The binder in this run, a nanobody, covered a patch made of helical surface and a short neighbouring strand. Its target was a GreA/GreB transcription elongation factor C-terminal domain-containing protein from Caulobacteraceae. All structures and binding outcomes here came from computation, and none was measured.

Target sequence: MFTRPPVYALADDVPKLQVLAQRSERDAPGAVLFAEEFDRLCVLSHGGKDPFVRPGSWLTYRDLRTKEERRVRLSHPGDGDQGADDVSMLSPLGAALIGLMEDAIFRWSEADGRLRAIKVVSIET

Starting nanobody: QVQLVESGGGLVQPRGSLRLSCAASGFTFSNYLMSWYRQAPGKEREMVSTINPSGSTTNYSDSVKGRFTISRDNAKNTVYLHMNSLKPEDTAVYYCNALGLDNSPWGQGTQVTVSS

Here is the predicted structure of the unmutated complex.
């Protein structure tokens, strides 16, 4: 049985995350996962030396099944340009990434029963 | 309309214990992260502890870790801070707050004084 890694948030980011956890658009494909991860957040008053994925973070993750790495930006739904590298916090991938530290591995099941696993390779500061 | 009312403070000897309560109204309490802050004279308000909406995940500042316990009762719209092994440096006014609630007011707080 595998447990999810710790997830973190700065207190200053909590208002934005709270809105997403409560939106009527909870039918978005990652909304259930996002609400689960929001409920797991360890809230910090200020950052330490180790980075974690925040709203607006640029990061590189590795898909552990395909071994492909992608550089992406974790974005608020509806913010700015929805470029090819933007990953919405309410997508399954975005919900999996929020609050993870570097080297964290997150596993989840998609609606069709497929297992996904990703690793956070690096977070840009 | 949003109200947060802290209670349970008092004068206590070092190594003593207190339980603080914060009664909340005017919002859907069970949806919000709740926190305790404290402010000593001449210092800025600092976060002491947080608790997630379900009550399953808590966090503590280094200065209180192992001594304080945060909990909540969503049926009573109340968050608690159980303080053990109190030290003079814990002397402060204690406040609760609903993280993520726009324009969340601060209550009057409850005074905790730890003396010899």
């Amino acid at each position: 049985m595998f447990t999810r890694p710790p997830v973190y948030a700065l207190a200053d980011d909590v208002p934005k995350l709270q809105v997403l956890a409560q939106r009527s658009e909870r039918d978005a494909p990652g909304a259930v996962l996002f609400a689960e991860e929001f409920d797991r957040l360890c809230v910090l008053s200020h950052g330490g030396k180790d980075p974690f994925v925040r709203p607006g973070s640029w990061l590189t993750y590795r898909d552990l099944r395909t071994k492909e790495e992608r550089r992406v930006r974790l974005s608020h739904p509806g913010d700015g340009d929805q470029g090819a590298d933007d990953v919405s916090m309410l997508s399954p991938l975005g919900a999996a990434l929020i609050g993870l530290m570097e080297d964290a591995i997150f596993r989840w099941s998609e609606a069709d029963g497929r297992l996904r696993a990703i690793k956070v390779v690096s977070i840009e500061t | 309309q949003v109200q947060l009312v802290e209670s349970g403070g008092g004068l206590v000897q070092p190594r003593g214990s207190l339980r603080l309560s914060c009664a909340a109204s005017g919002f859907t309490f069970s949806n919000y992260l709740m926190s305790w802050y404290r402010q000593a004279p001449g210092k800025e308000r600092e976060m002491v502890s947080t608790i997630n909406p379900s009550g399953s995940t808590t966090n503590y500042s280094d200065s209180v870790k192992g001594r304080f316990t945060i909990s909540r009762d969503n049926a009573k719209n109340t968050v608690y801070l159980h303080m053990n092994s109190l030290k003079p440096e814990d002397t402060a006014v204690y406040y609760c707050n609903a993280l993520g609630l726009d324009n969340s007011p601060w209550g009057q707080g409850t005074q905790v004084t730890v003396s010899s």

Numbering runs sequentially along each chain and follows no antibody scheme. In the starting model, the binder's CDR1 lay against target residues Val14, Gln18, Phe38 and Val43. CDR2 followed the target from Phe38 to Val43, where a helix gives way to the strand, and framework Met47 rested on the target's Ala11 and Ser45. Each mutant was built on the current lead, initially this design, and compared with it.

## Mutant 1: Y32F and T57A

The mutant carrying Y32F and T57A was predicted to bind the target worse. In the starting design, Tyr32 of CDR1 had rested against the target's Gln18, and Thr57 of CDR2 against its Arg40. The changes removed a hydroxyl from the first and shortened the second. The mutant could not be placed reliably, so neither change could be singled out, and the pair was dropped.

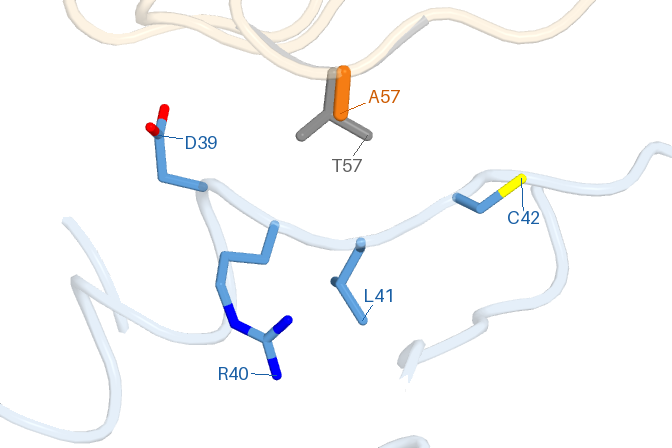
T57A near target residues Asp39 to Cys42, with the old side chain gray, the new one orange and the target blue. In every panel, a dashed line is a polar contact in that particular model; some don't hold up in repeat predictions, and the text doesn't count them.

## Mutant 2: T50I

With T50I, predicted binding deteriorated sharply relative to the current lead. Thr50 of CDR2 had sat against Val43 on the target's strand. Isoleucine might seem a natural partner for valine, but no dependable complex emerged. Its extra bulk or its lack of a hydroxyl may have been responsible.

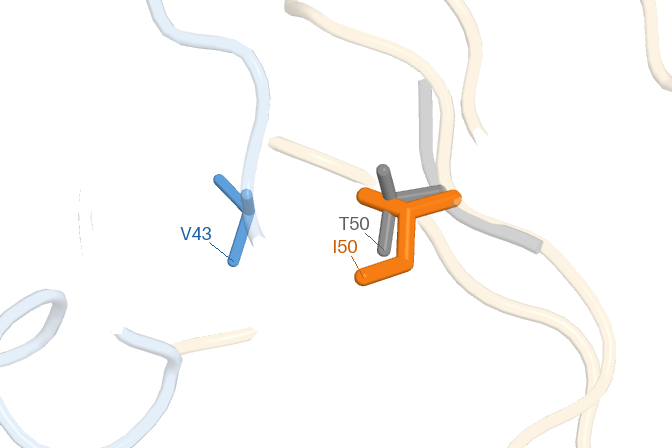
T50I beside the target's Val43.

## Mutant 3: T57V

The T57V mutant was computed to bind the target far better. Valine has nearly the shape of threonine, with a methyl in place of the hydroxyl. It kept the contact with the target's Arg40 and added one with Cys42, suggesting that this spot suited a small nonpolar group. The gain came even though the binder's Asn52 lost its hydrogen bond to the side chain of target Asp39, and Pro53 eased away from target Phe38. This mutant became the current lead.

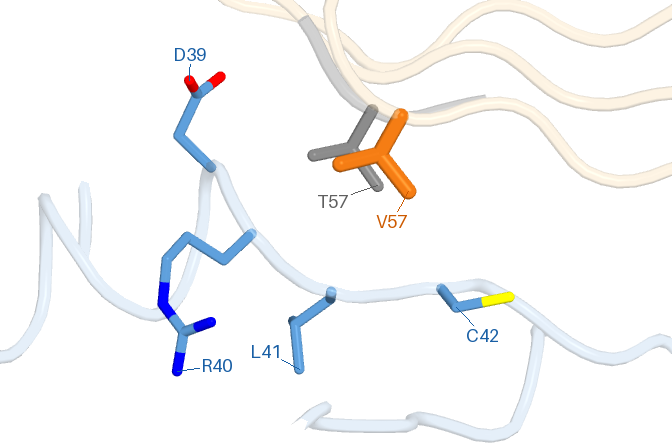
T57V alongside target residues Asp39, Arg40, Leu41 and Cys42.

## Mutant 4: S54D and N59K

Placed in the current lead, S54D and N59K together appeared highly unfavorable to predicted binding. In CDR2, Ser54 had hydrogen-bonded to the target's Asp39 through backbone and side chain. Asn59 had lain against target Cys42 and bonded to the backbone of Val43. The mutant gave no trustworthy pose. Aspartate could have repelled Asp39, and lysine could have fitted poorly against the strand, but the effects were not separated.

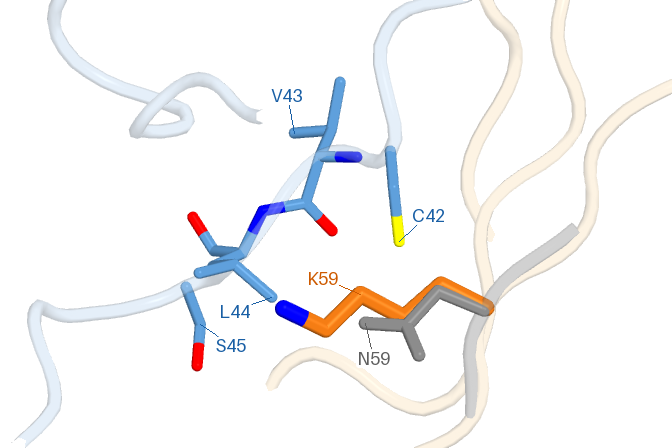
N59K near target residues Cys42 to Ser45, with the mutant laid onto the earlier design's pose.

## Mutant 5: P53N

P53N sent the predicted affinity down. Pro53 in CDR2 had only grazed the target's Phe38 and Asp39, and asparagine grazed Asp39 alone. More was lost elsewhere on the binder: Leu33 left target Val43, Asn52 stopped packing against Asp39, and Ser54 lost its backbone hydrogen bond to that aspartate. The rigid proline had probably helped hold the loop in shape.

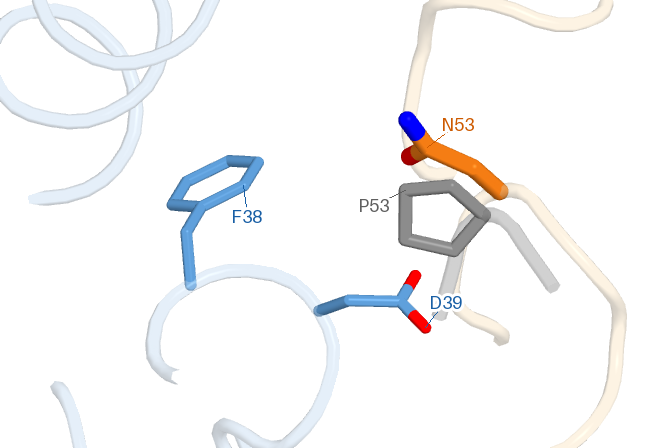
P53N next to the target's Phe38 and Asp39.

## Mutant 6: S54R and N59T

The mutant with S54R and N59T was expected to bind the target far worse. Arg54 packed against the target's Asp39 and formed a salt bridge in place of the serine's hydrogen bonds. Thr59 still met target Cys42 but lacked the asparagine's bond to the Val43 backbone. Elsewhere, the binder's Met47 reached target Leu44, and Asn52 traded packing on Asp39 for a hydrogen bond. The new charge pair apparently could not offset the losses, although the cost of each change remained unknown.

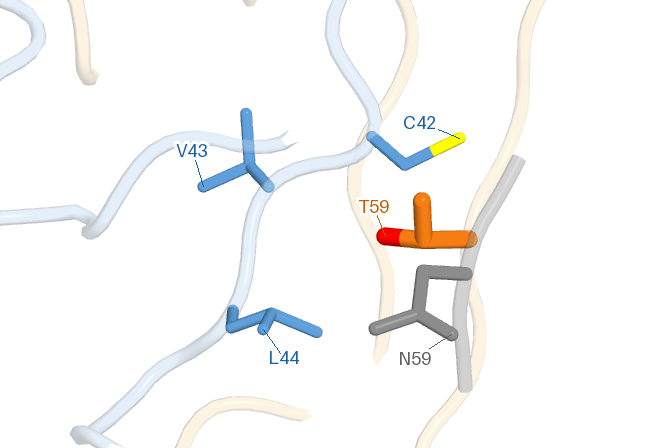
N59T beside the target's Cys42, Val43 and Leu44.

## Mutant 7: T50F

For T50F, modelled binding fell well below that of the current lead. A large ring replaced the threonine that had rested on the target's Val43, and no convincing pose was found. Together with the isoleucine result, this suggested little spare room against the strand.

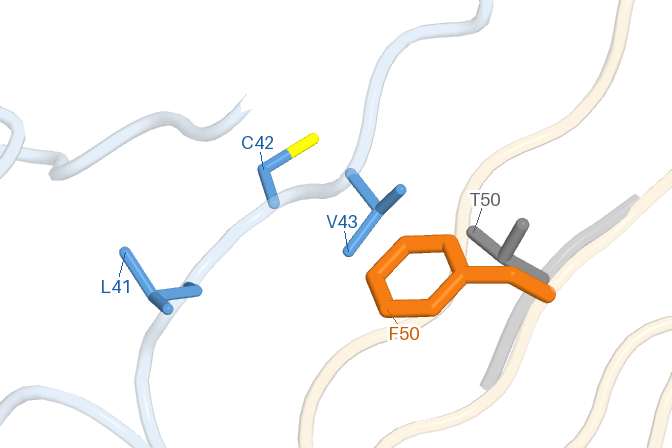
T50F near the target's Leu41, Cys42 and Val43.

## Mutant 8: T50R

The T50R mutant was predicted to bind the target less well, and it adopted a different pose. In place of the threonine's contact with target Val43, the arginine hydrogen-bonded to the backbone of target His46 and formed a salt bridge with target Asp50. The long side chain probably did not fit the original arrangement, and its new partners did not make up the difference.

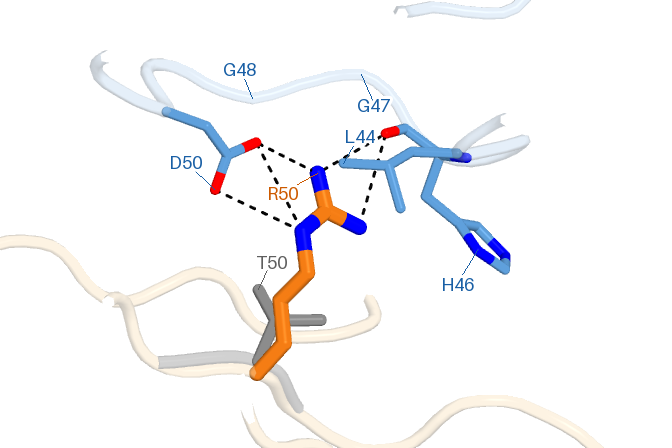
T50R with target residues Leu44, His46 and Asp50, the old binder laid onto the new pose.

## Mutant 9: Y32G and G100A

In the model, Y32G combined with G100A seemed very damaging to binding. The current lead's Tyr32 had packed against target Gln18 and hydrogen-bonded to Gln22, while Gly100 of CDR3 had brushed target Val14, Pro15 and Gln18. The mutant had no reliable placement. Removing the ring, crowding the helix with a methyl, or both could have accounted for this.

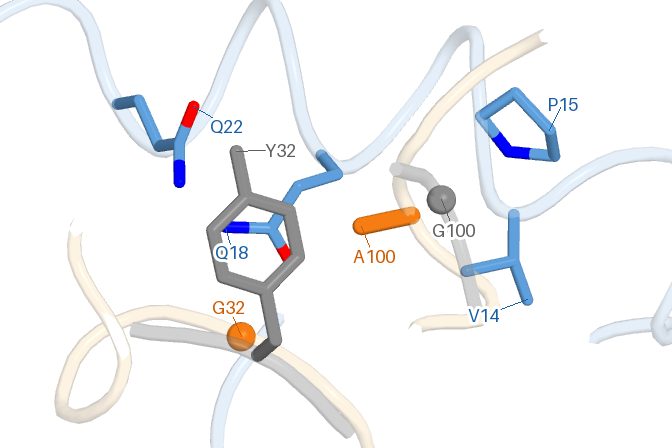
G100A and Y32G opposite the target's Val14, Pro15, Gln18 and Gln22.

## Mutant 10: Y32F and S56G

With Y32F and S56G, the computed affinity went up. Phe32 stayed against the target's Gln18 but could not keep the hydrogen bond to Gln22. In CDR2, Ser56 had only skimmed target Asp39, and glycine made no lasting contact. These contacts did not explain the gain, and neither change could be credited alone. Both were carried into the current lead, so Y32F, also present in mutant 1, was at least acceptable in this setting.

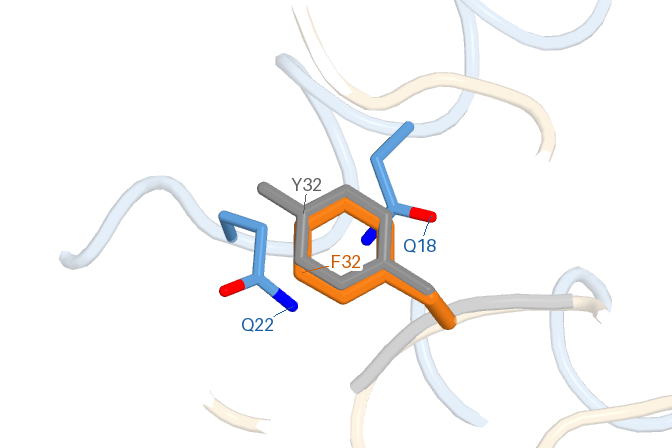
Y32F beside the target's Gln18 and Gln22.

## Mutant 11: G100Y

The G100Y mutant bound the target far worse, according to the prediction. Gly100 had been in light contact with the target's Val14, Pro15 and Gln18, and with tyrosine there the complex could not be modelled with confidence. CDR3 may have passed too close to the helix for a side chain, or needed a backbone shape that glycine allows.

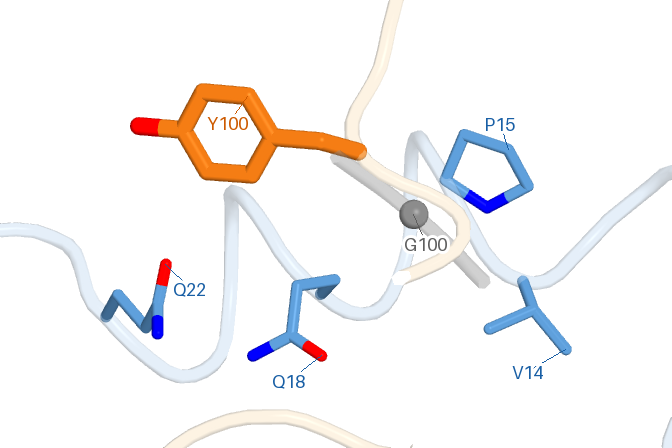
G100Y facing the target's Val14, Pro15, Gln18 and Gln22.

## Mutant 12: P53V

After P53V, predicted binding dropped steeply from that of the current lead. Like asparagine before it, valine lost the faint contact with target Phe38 and only brushed Asp39. The binder's Ser54 again lost its backbone hydrogen bond to Asp39, and a new contact between binder Leu99 and target Val43 did not compensate. The same loss with polar and nonpolar replacements pointed to a structural role for proline.

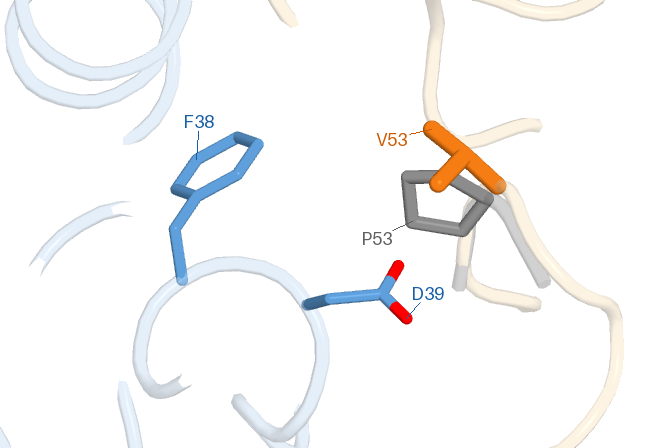
P53V next to the target's Phe38 and Asp39.

## Mutant 13: L33F

The L33F mutant was modelled as binding the target better. Leu33 of CDR1 had packed against the target's Phe38 and Val43, and phenylalanine kept those contacts while also reaching Leu41. The broader ring probably filled this hydrophobic patch more completely. The change joined the current lead.

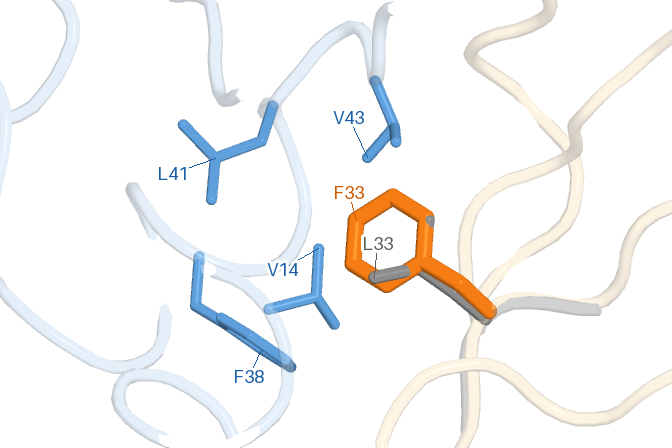
L33F among the target's Val14, Phe38, Leu41 and Val43.

## Mutant 14: F33L and T58R

Introduced into the current lead, F33L and T58R looked unfavorable to computed binding. The restored leucine touched target Val14, Phe38 and Val43 but gave up Leu41. In CDR2, Thr58 had grazed target Cys42, whereas arginine found no steady partner. The binder's Thr50 also lost a hydrogen bond that it made to the Val43 backbone in the current lead. The decline agreed with a preference for Phe33, leaving the effect of T58R uncertain.

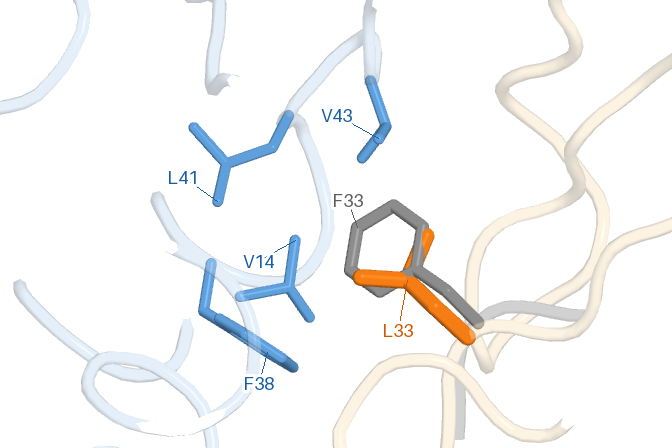
F33L among the target's Val14, Phe38, Leu41 and Val43.

## Mutant 15: T50Y

T50Y took the predicted affinity far down. Thr50 had both packed against the target's Val43 and hydrogen-bonded to its backbone, and the mutant yielded no credible pose. Tyrosine also has a hydroxyl, but at the end of a bulky ring that was probably unable to fit so close to the strand.

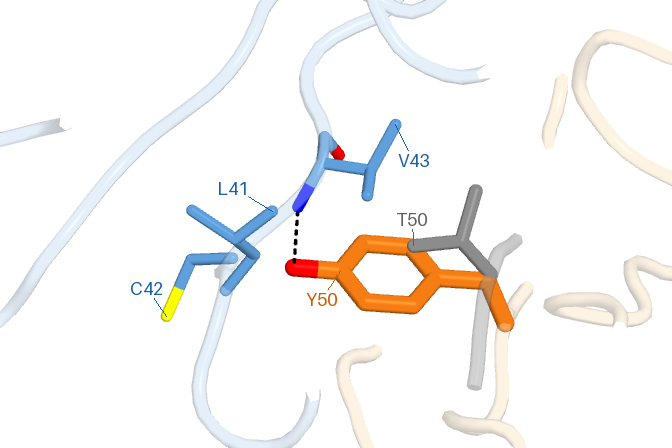
T50Y near the target's Leu41, Cys42 and Val43.

## The resulting design and the target's preferences

The best design was mutant 13, which carried Y32F, L33F, S56G and T57V. It had a confidently modelled interface and was predicted to bind far better than the starting nanobody.

Final sequence: QVQLVESGGGLVQPRGSLRLSCAASGFTFSNFFMSWYRQAPGKEREMVSTINPSGGVTNYSDSVKGRFTISRDNAKNTVYLHMNSLKPEDTAVYYCNALGLDNSPWGQGTQVTVSS

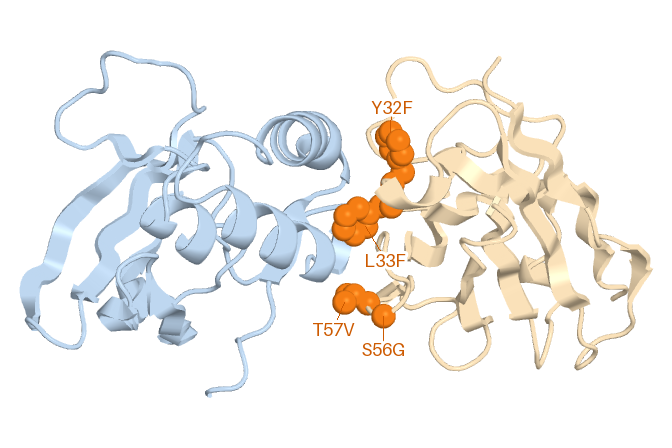
The whole final complex, with the target pale blue, the binder pale orange and side chains that differ from the start as orange spheres.

The predictions favored nonpolar side chains sized to their sites: an aromatic Phe33 on the target's Phe38, Leu41 and Val43, and a compact Val57 on its Arg40 and Cys42. Along the helix, the binder's Phe32 lay on Gln18, Asn31 made a backbone hydrogen bond to the same glutamine, and Leu99 covered Val14. Framework Met47 rested on target Ser45.

Small, neutral polar side chains supplied the CDR2 hydrogen bonds, with Thr50 and Asn59 engaging the backbone of target Val43, and Asn52 and Ser54 engaging Asp39. The predictions also favored keeping Pro53 and Gly100, probably for loop shape or clearance. They argued against anything larger than threonine at binder position 50 and against bulk at 100. Charged residues at 54, 58 and 59 appeared only in mutants with weaker predicted binding, though always alongside another change.